The target, a DUF6873 domain-containing protein from Clostridia: MKHCLVDSRISEVELKELYKLGIEAVLCPKCQNLYDAISSHPDIQVFQLNKNHLIVQNQLDDHLLKKLKSLGKKISFSTNSLSNKYPHDIILNCFILGELFIHNIKYSDSKIVELLPENTRKIHVNQGYSKCSTAIVNDKAVITSDPSIAKALSIEKVDVLYLPPGDIILEGMNYGFIGGSCGLLDSKNIAFFGNLDKYIYGREVKAFLKKHKLSWHSLSNGKLIDRGSILML

The starting nanobody: QVQLQESGGGLVQAGGSLRLSCAGSGRTFSELNMAWFRQAPGKEREFVSSISGGDGSTVYRDSVKGRFTIARDNAANAVYLQMNSLKPEDTAVYYCAAPAPSERRFYWGQGTQVTVSS

Backbone model:
Amino acid sequence: MKHCLVDSRISEVELKELYKLGIEAVLCPKCQNLYDAISSHPDIQVFQLNKNHLIVQNQLDDHLLKKLKSLGKKISFSTNSLSNKYPHDIILNCFILGELFIHNIKYSDSKIVELLPENTRKIHVNQGYSKCSTAIVNDKAVITSDPSIAKALSIEKVDVLYLPPGDIILEGMNYGFIGGSCGLLDSKNIAFFGNLDKYIYGREVKAFLKKHKLSWHSLSNGKLIDRGSILML
Amino acid sequence: QVQLQESGGGLVQAGGSLRLSCAGSGRTFSELNMAWFRQAPGKEREFVSSISGGDGSTVYRDSVKGRFTIARDNAANAVYLQMNSLKPEDTAVYYCAAPAPSERRFYWGQGTQVTVSS
């Protein structure tokens, strides 16, 4: 049974669909220092440096910390604490794409920069919600709602599908992010919190996923919801 | 809070040009991504173009590439859409928008009508 880290507010329907895919959910609990909408989002509280090594916010819930260690993960702690004021909520909201590291470099937590492999190329983008804004399809393909990310990755010869923001639920807010509405399960499978048939750009997403030979899985039949992605452990 | 006001719409013959303006107030635009959307009668609102805060990177809907140009003037708190080689299918209400991720908000203007006659 594979494990993933997901927002603790995940529904029973979504959990059941993950279980059918052979995936047991590990729940990311609320962080009291974050505002409610993102307080349980894994892409805010955790950065995956590689398959076996996680950099986590320095006040991570003790039960989650123990669970991650029991799954064999090496844990490093962020230097700075999360808070509910930008940019302190996005210090871990970075992503790796092959040998590229993408973030607003001014705001990346220093523990991440310290632990990046020497051959990593840091790609500065203006968007601090970098992982939130970006659905990773593979090391050479992404979907993003941010023009700065789209431009930077196109220069690096990444295949980029730009989709405008909007039409994704984030409870209590005007909209959620595309990157937080889904997560890669493996090299051939991606799951969405919701159904692409209920997304205004669903056809474009399906075409892009087919182009890159990915199958997609709807964890529910509703509109897309930003739950801070799915992190395969 | 951000308030957006579009202007520059009107009636124009096919092949003609218009320049839309979007004036903002309430805060500095330089950090915000800005976008144009449009909505034709009986159709859903669709993306036209966007320009990033900071570095000014642009994105265009395929059907308008080469004909439309988005630009910003941060000193004037304004964004513009230069529309050349207009076609009847460009007829729509054009909306200026500002997604503000740090506020989890999507700001919209009131819209300006563009009508392209054949």

The target site includes a helix bearing Pro147, Ser148 and Lys151, strand residue Tyr162, and loops rich in tyrosine. Numbering is sequential along each chain, not by an antibody scheme, and every replacement is in the nanobody. Nothing here is measured: structures and outcomes alike are computed.

## Variant 1

Problem: CDR2's Gly54 grazes target Asn126, while Val59 rests on target Pro147 and Tyr162. What does G54Q+V59M do?

Solution: It comes out far behind the start in the prediction. No reliable pose emerges, so crowding by either larger side chain is only a guess.

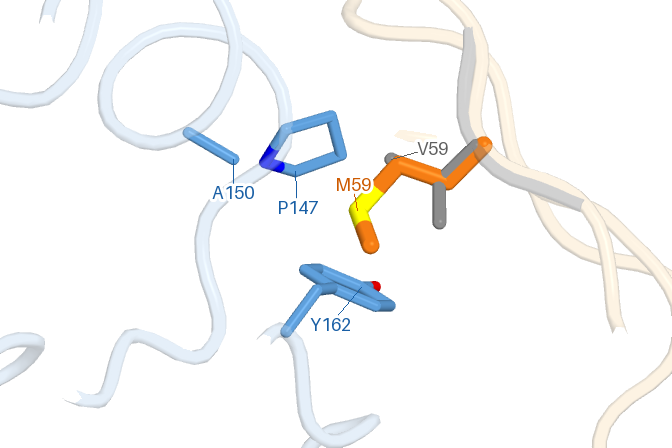
V59M overlaid on the earlier pose near target Pro147 and Tyr162, with the old side chain gray, the new orange and target residues blue. The close-ups each come from a single predicted structure, whose polar contacts are dashed; the text counts only contacts that most of the models share.

## Variant 2

Problem: CDR2's Ser52 lies against target Pro147, and CDR3's Ser102 against target Tyr86. How does S52A+S102V fare?

Solution: It is predicted to strengthen binding greatly and becomes the working design. Both contacts persist and Ala52 adds target Ser148, though nanobody Ser50 loses its hydrogen bond to target Tyr162. Nonpolar groups probably suit the proline and tyrosine rings better than hydroxyls.

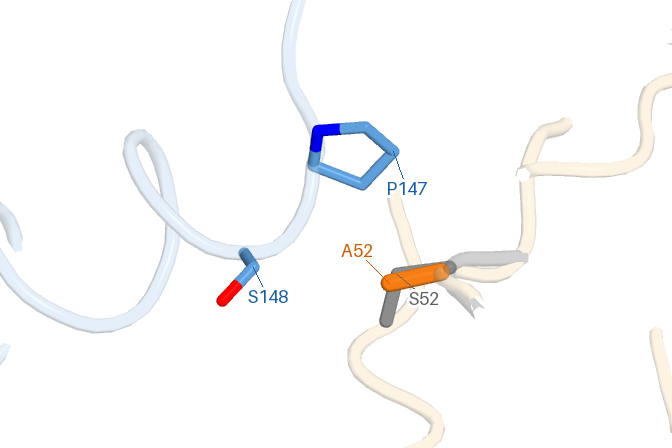
S52A beside target Pro147 and Ser148.

## Variant 3

Problem: In CDR2, Ser50 skims target Pro147 and Tyr162, and Val59 packs against both. What follows from S50M+V59Y?

Solution: The pair is expected to hurt badly. Both new residues contact target Pro147, Tyr59 hydrogen-bonding to its backbone, but bonds to target Asp146 and Asn126 vanish, and nanobody Glu44 nears the like-charged target Asp167. The bulk may shift the whole nanobody.

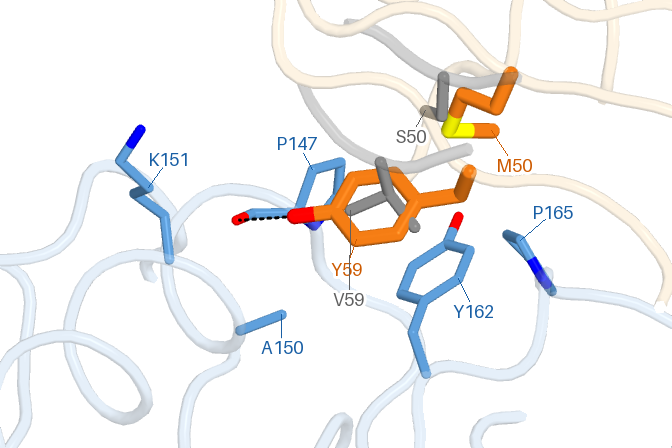
S50M+V59Y near target Pro147, Ala150 and Tyr162.

## Variant 4

Problem: In CDR2, Gly53's backbone hydrogen-bonds to target Asn126, and Ser57 meets target Lys151. What about G53S+S57A?

Solution: It falls behind in the prediction. Both positions keep their partners, but CDR3 loses packing with target Tyr129 and Tyr175, perhaps through a small change in seating.

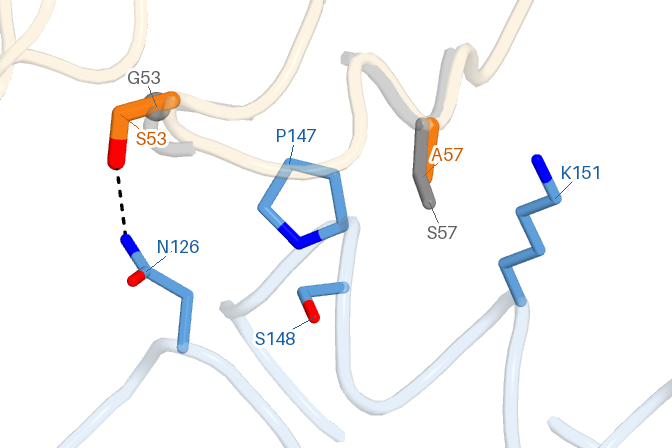
G53S+S57A with target Asn126 and Lys151.

## Variant 5

Problem: CDR3's Ala100 brushes target Tyr175, and Pro101 sits against target Tyr129 and Phe177. How does A100D+P101V compare?

Solution: It comes out about level in the prediction and is not kept. Asp100 stays peripheral, and Val101 touches the same rings, plausibly because valine resembles proline in size and greasiness. Nanobody Pro99 loses target Tyr175.

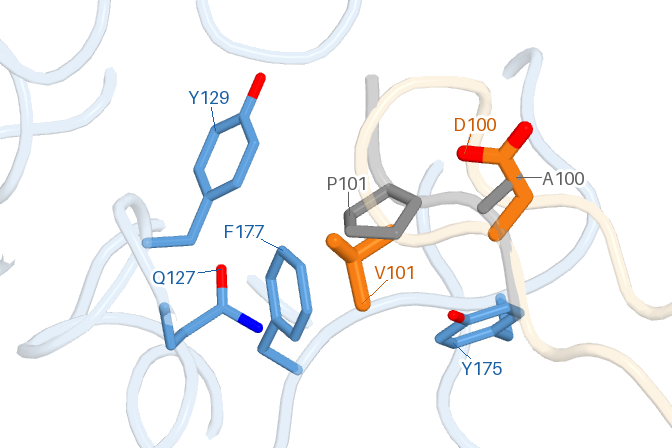
A100D+P101V near target Tyr129, Tyr175 and Phe177.

## Variant 6

Problem: CDR1's Glu31 grazes target Asn126, while Asn33 hydrogen-bonds to target Asp146 and contacts Pro147. What does E31M+N33R bring?

Solution: It is predicted to weaken binding sharply, leaving no dependable pose. Arginine could pair with aspartate in principle but may be too long here; E31M could also be responsible.

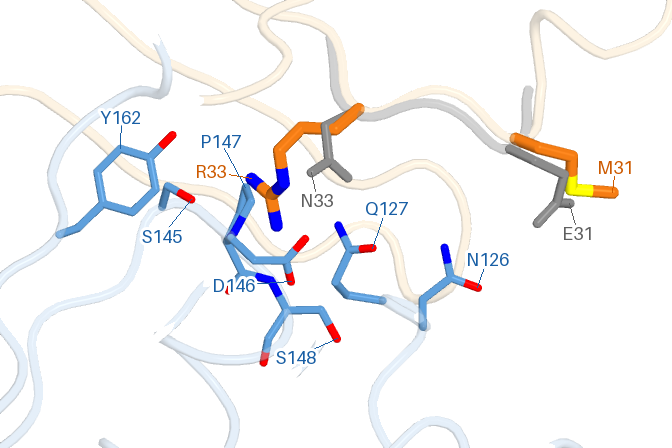
E31M+N33R overlaid on the earlier pose near target Asn126, Asp146 and Pro147.

## Variant 7

Problem: Ser57 contacts target Lys151, and Ala100 lies at the edge of target Tyr175. What happens with S57A+A100D?

Solution: This variant comes out ahead in the prediction and becomes the working design. Its contacts are essentially unchanged and do not explain the gain. Since S57A also appears in variant 4, suspicion for that setback falls on G53S.

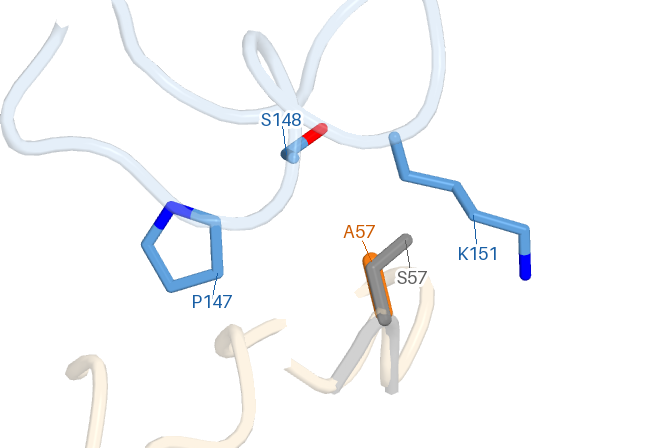
S57A beside target Ser148 and Lys151.

## Variant 8

Problem: CDR2's Asp55 hydrogen-bonds to target Ser148. CDR3's Arg104 lies against target Tyr129, Leu170, Met173 and Phe177, and bonds backbone to backbone with target Asn174. What does D55Y+R104S do?

Solution: It is far inferior by the computed score, with no trustworthy pose. Serine probably cannot cover arginine's broad patch, and tyrosine may not replace aspartate's bond.

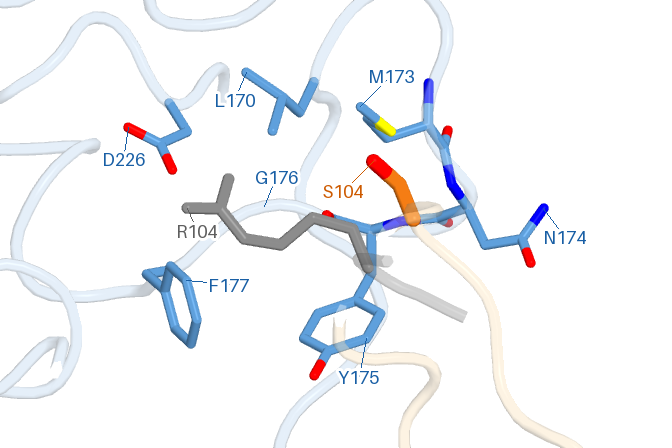
R104S overlaid on the earlier pose near target Leu170, Met173 and Phe177.

## Variant 9

Problem: Ala57 rests on target Lys151, and Asp100 skims target Tyr175. How does A57M+D100K fare?

Solution: It is expected to hurt considerably. Met57 only grazes target Ala150, nanobody Asn33 loses its bond to target Asp146, and framework Phe37 and Phe47 lose target Pro164 and Tyr162, respectively. Added bulk or the charge reversal may displace the nanobody.

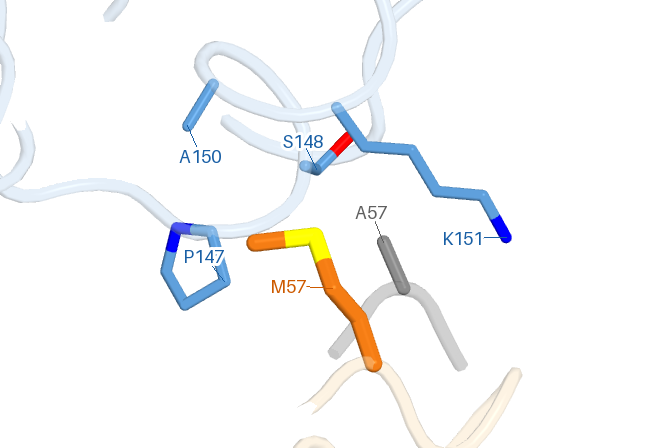
A57M near target Ala150 and Lys151.

## Variant 10

Problem: CDR3's Pro99 packs against target Pro165 and Tyr175, while Arg104 covers the patch around target Met173. What follows from P99G+R104F?

Solution: The prediction puts it far behind. Phe104 keeps arginine's contacts, but Gly99 holds none steadily, and nanobody Pro101 leaves target Tyr129 and Phe177. Glycine may loosen the loop, or the rigid ring may displace Pro101.

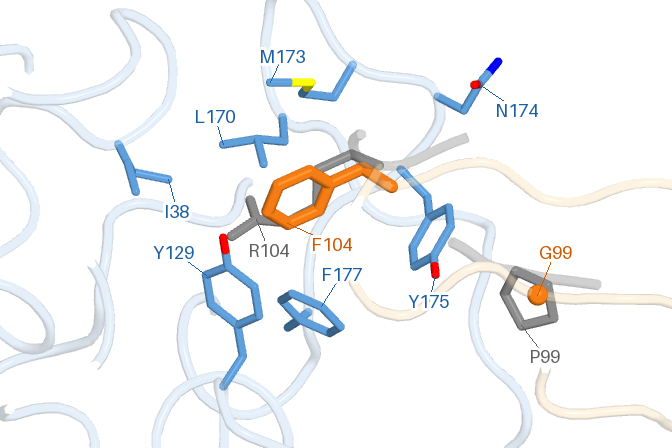
P99G+R104F near target Tyr129, Met173, Tyr175 and Phe177.

## Variant 11

Problem: Near Arg104 and its patch, CDR3's Phe106 meets target Pro165 and Tyr175. What about R104A+F106W?

Solution: Binding is predicted to weaken greatly. Trp106 keeps both partners, whereas Ala104 retains only target Met173 and the backbone bond to target Asn174. Lost packing at 104 is the likelier cause.

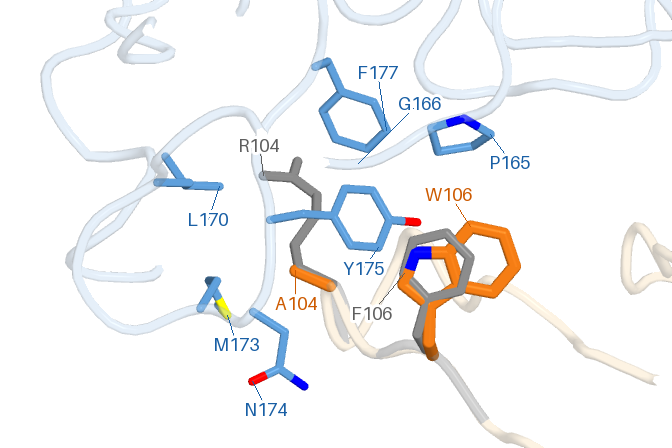
R104A+F106W with target Pro165, Met173 and Tyr175.

## Variant 12

Problem: CDR2's Ile51 brushes target Pro147, and Ala52 nestles against target Pro147 and Ser148. How does I51L+A52T compare?

Solution: It is much inferior by the computed score. Leu51 makes no lasting contact, Thr52 only skims the target, and nanobody Asn33 loses target Asp146 and Pro147. Branched threonine may be too large for this spot.

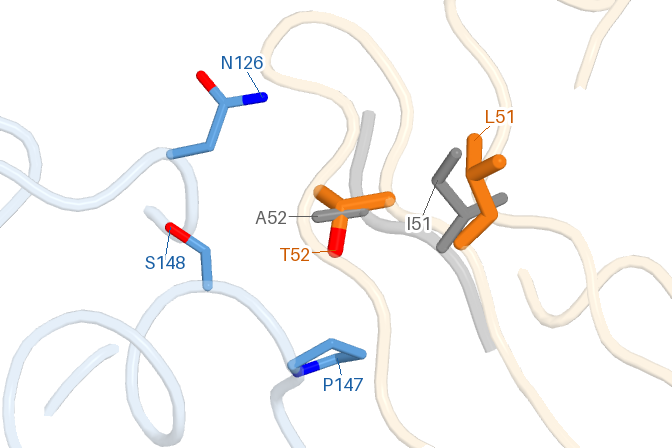
I51L+A52T near target Asn126, Pro147 and Ser148.

## Variant 13

Problem: Gly53 bonds through its backbone to target Asn126, and Val102 leans on target Tyr86. What does G53N+V102I bring?

Solution: It is expected to hurt. Both partners remain, and nanobody Ser50 regains its bond to target Tyr162, so contacts do not explain the decline. Together with variant 4, it suggests a backbone shape at 53 that favors glycine.

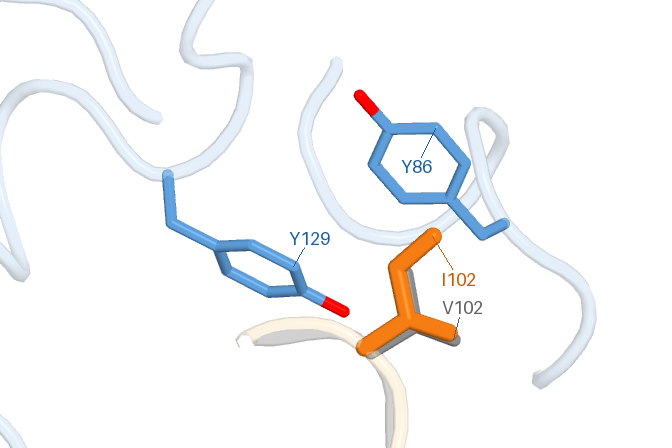
V102I beside target Tyr86 and Tyr129.

## Variant 14

Problem: Pro99 packs against target Pro165 and Tyr175, while CDR3's Arg105 only grazes target Asn174 and Tyr175. What does P99D+R105Q do?

Solution: It is predicted to strengthen binding and becomes the working design. Asp99 keeps target Pro165 and hydrogen-bonds to target Tyr175; Gln105 bonds to target Asn174, and Arg104 to target Tyr129. These polar pairings probably outweigh some lost packing by nanobody Pro101 and Phe106.

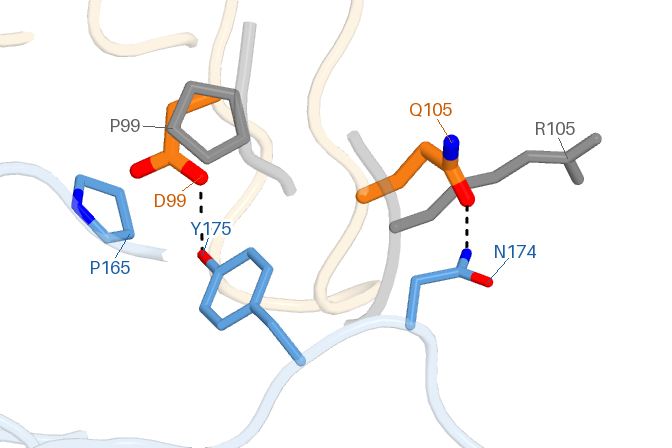
P99D+R105Q with target Pro165, Asn174 and Tyr175.

## What this target wants

The best design carries S52A+S57A+P99D+A100D+S102V+R105Q and comes out far ahead of the start, with a confidently predicted interface.

Its sequence: QVQLQESGGGLVQAGGSLRLSCAGSGRTFSELNMAWFRQAPGKEREFVSSIAGGDGATVYRDSVKGRFTIARDNAANAVYLQMNSLKPEDTAVYYCAADDPVERQFYWGQGTQVTVSS

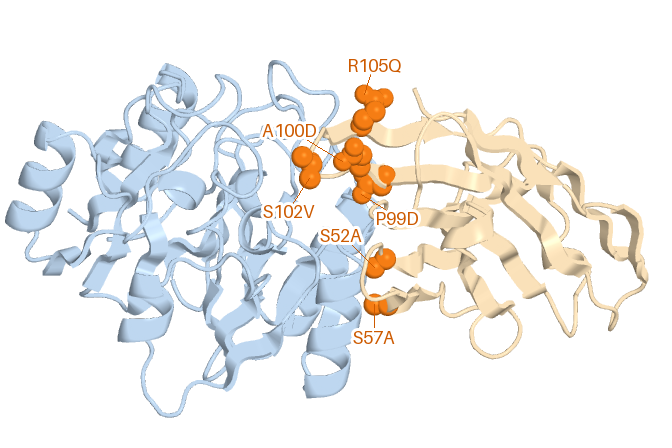
The final complex, with the target pale blue, the nanobody pale orange and side chains that differ from the start as orange spheres.

Around the target's Pro147 helix, the predictions favor compact nanobody residues: Ser50, Ala52, Gly53, Ala57 and Val59. Asn33 and Asp55 supply hydrogen bonds to target Asp146 and Ser148, while framework Phe37 and Phe47 cover target Pro164.

In CDR3, they favor long Arg104 across the target's Tyr129, Leu170, Met173 and Phe177 patch, nonpolar Val102 on target Tyr86, and aromatic Phe106 on target Pro165. Polar Asp99 and Gln105 suit target Tyr175 and Asn174, and Asp100 is accepted at the rim.

The predictions argue against enlarging CDR2 residues, shortening position 104 or disturbing nanobody Asn33's hydrogen bond. Because every variant changes two residues, each single-position preference remains an inference.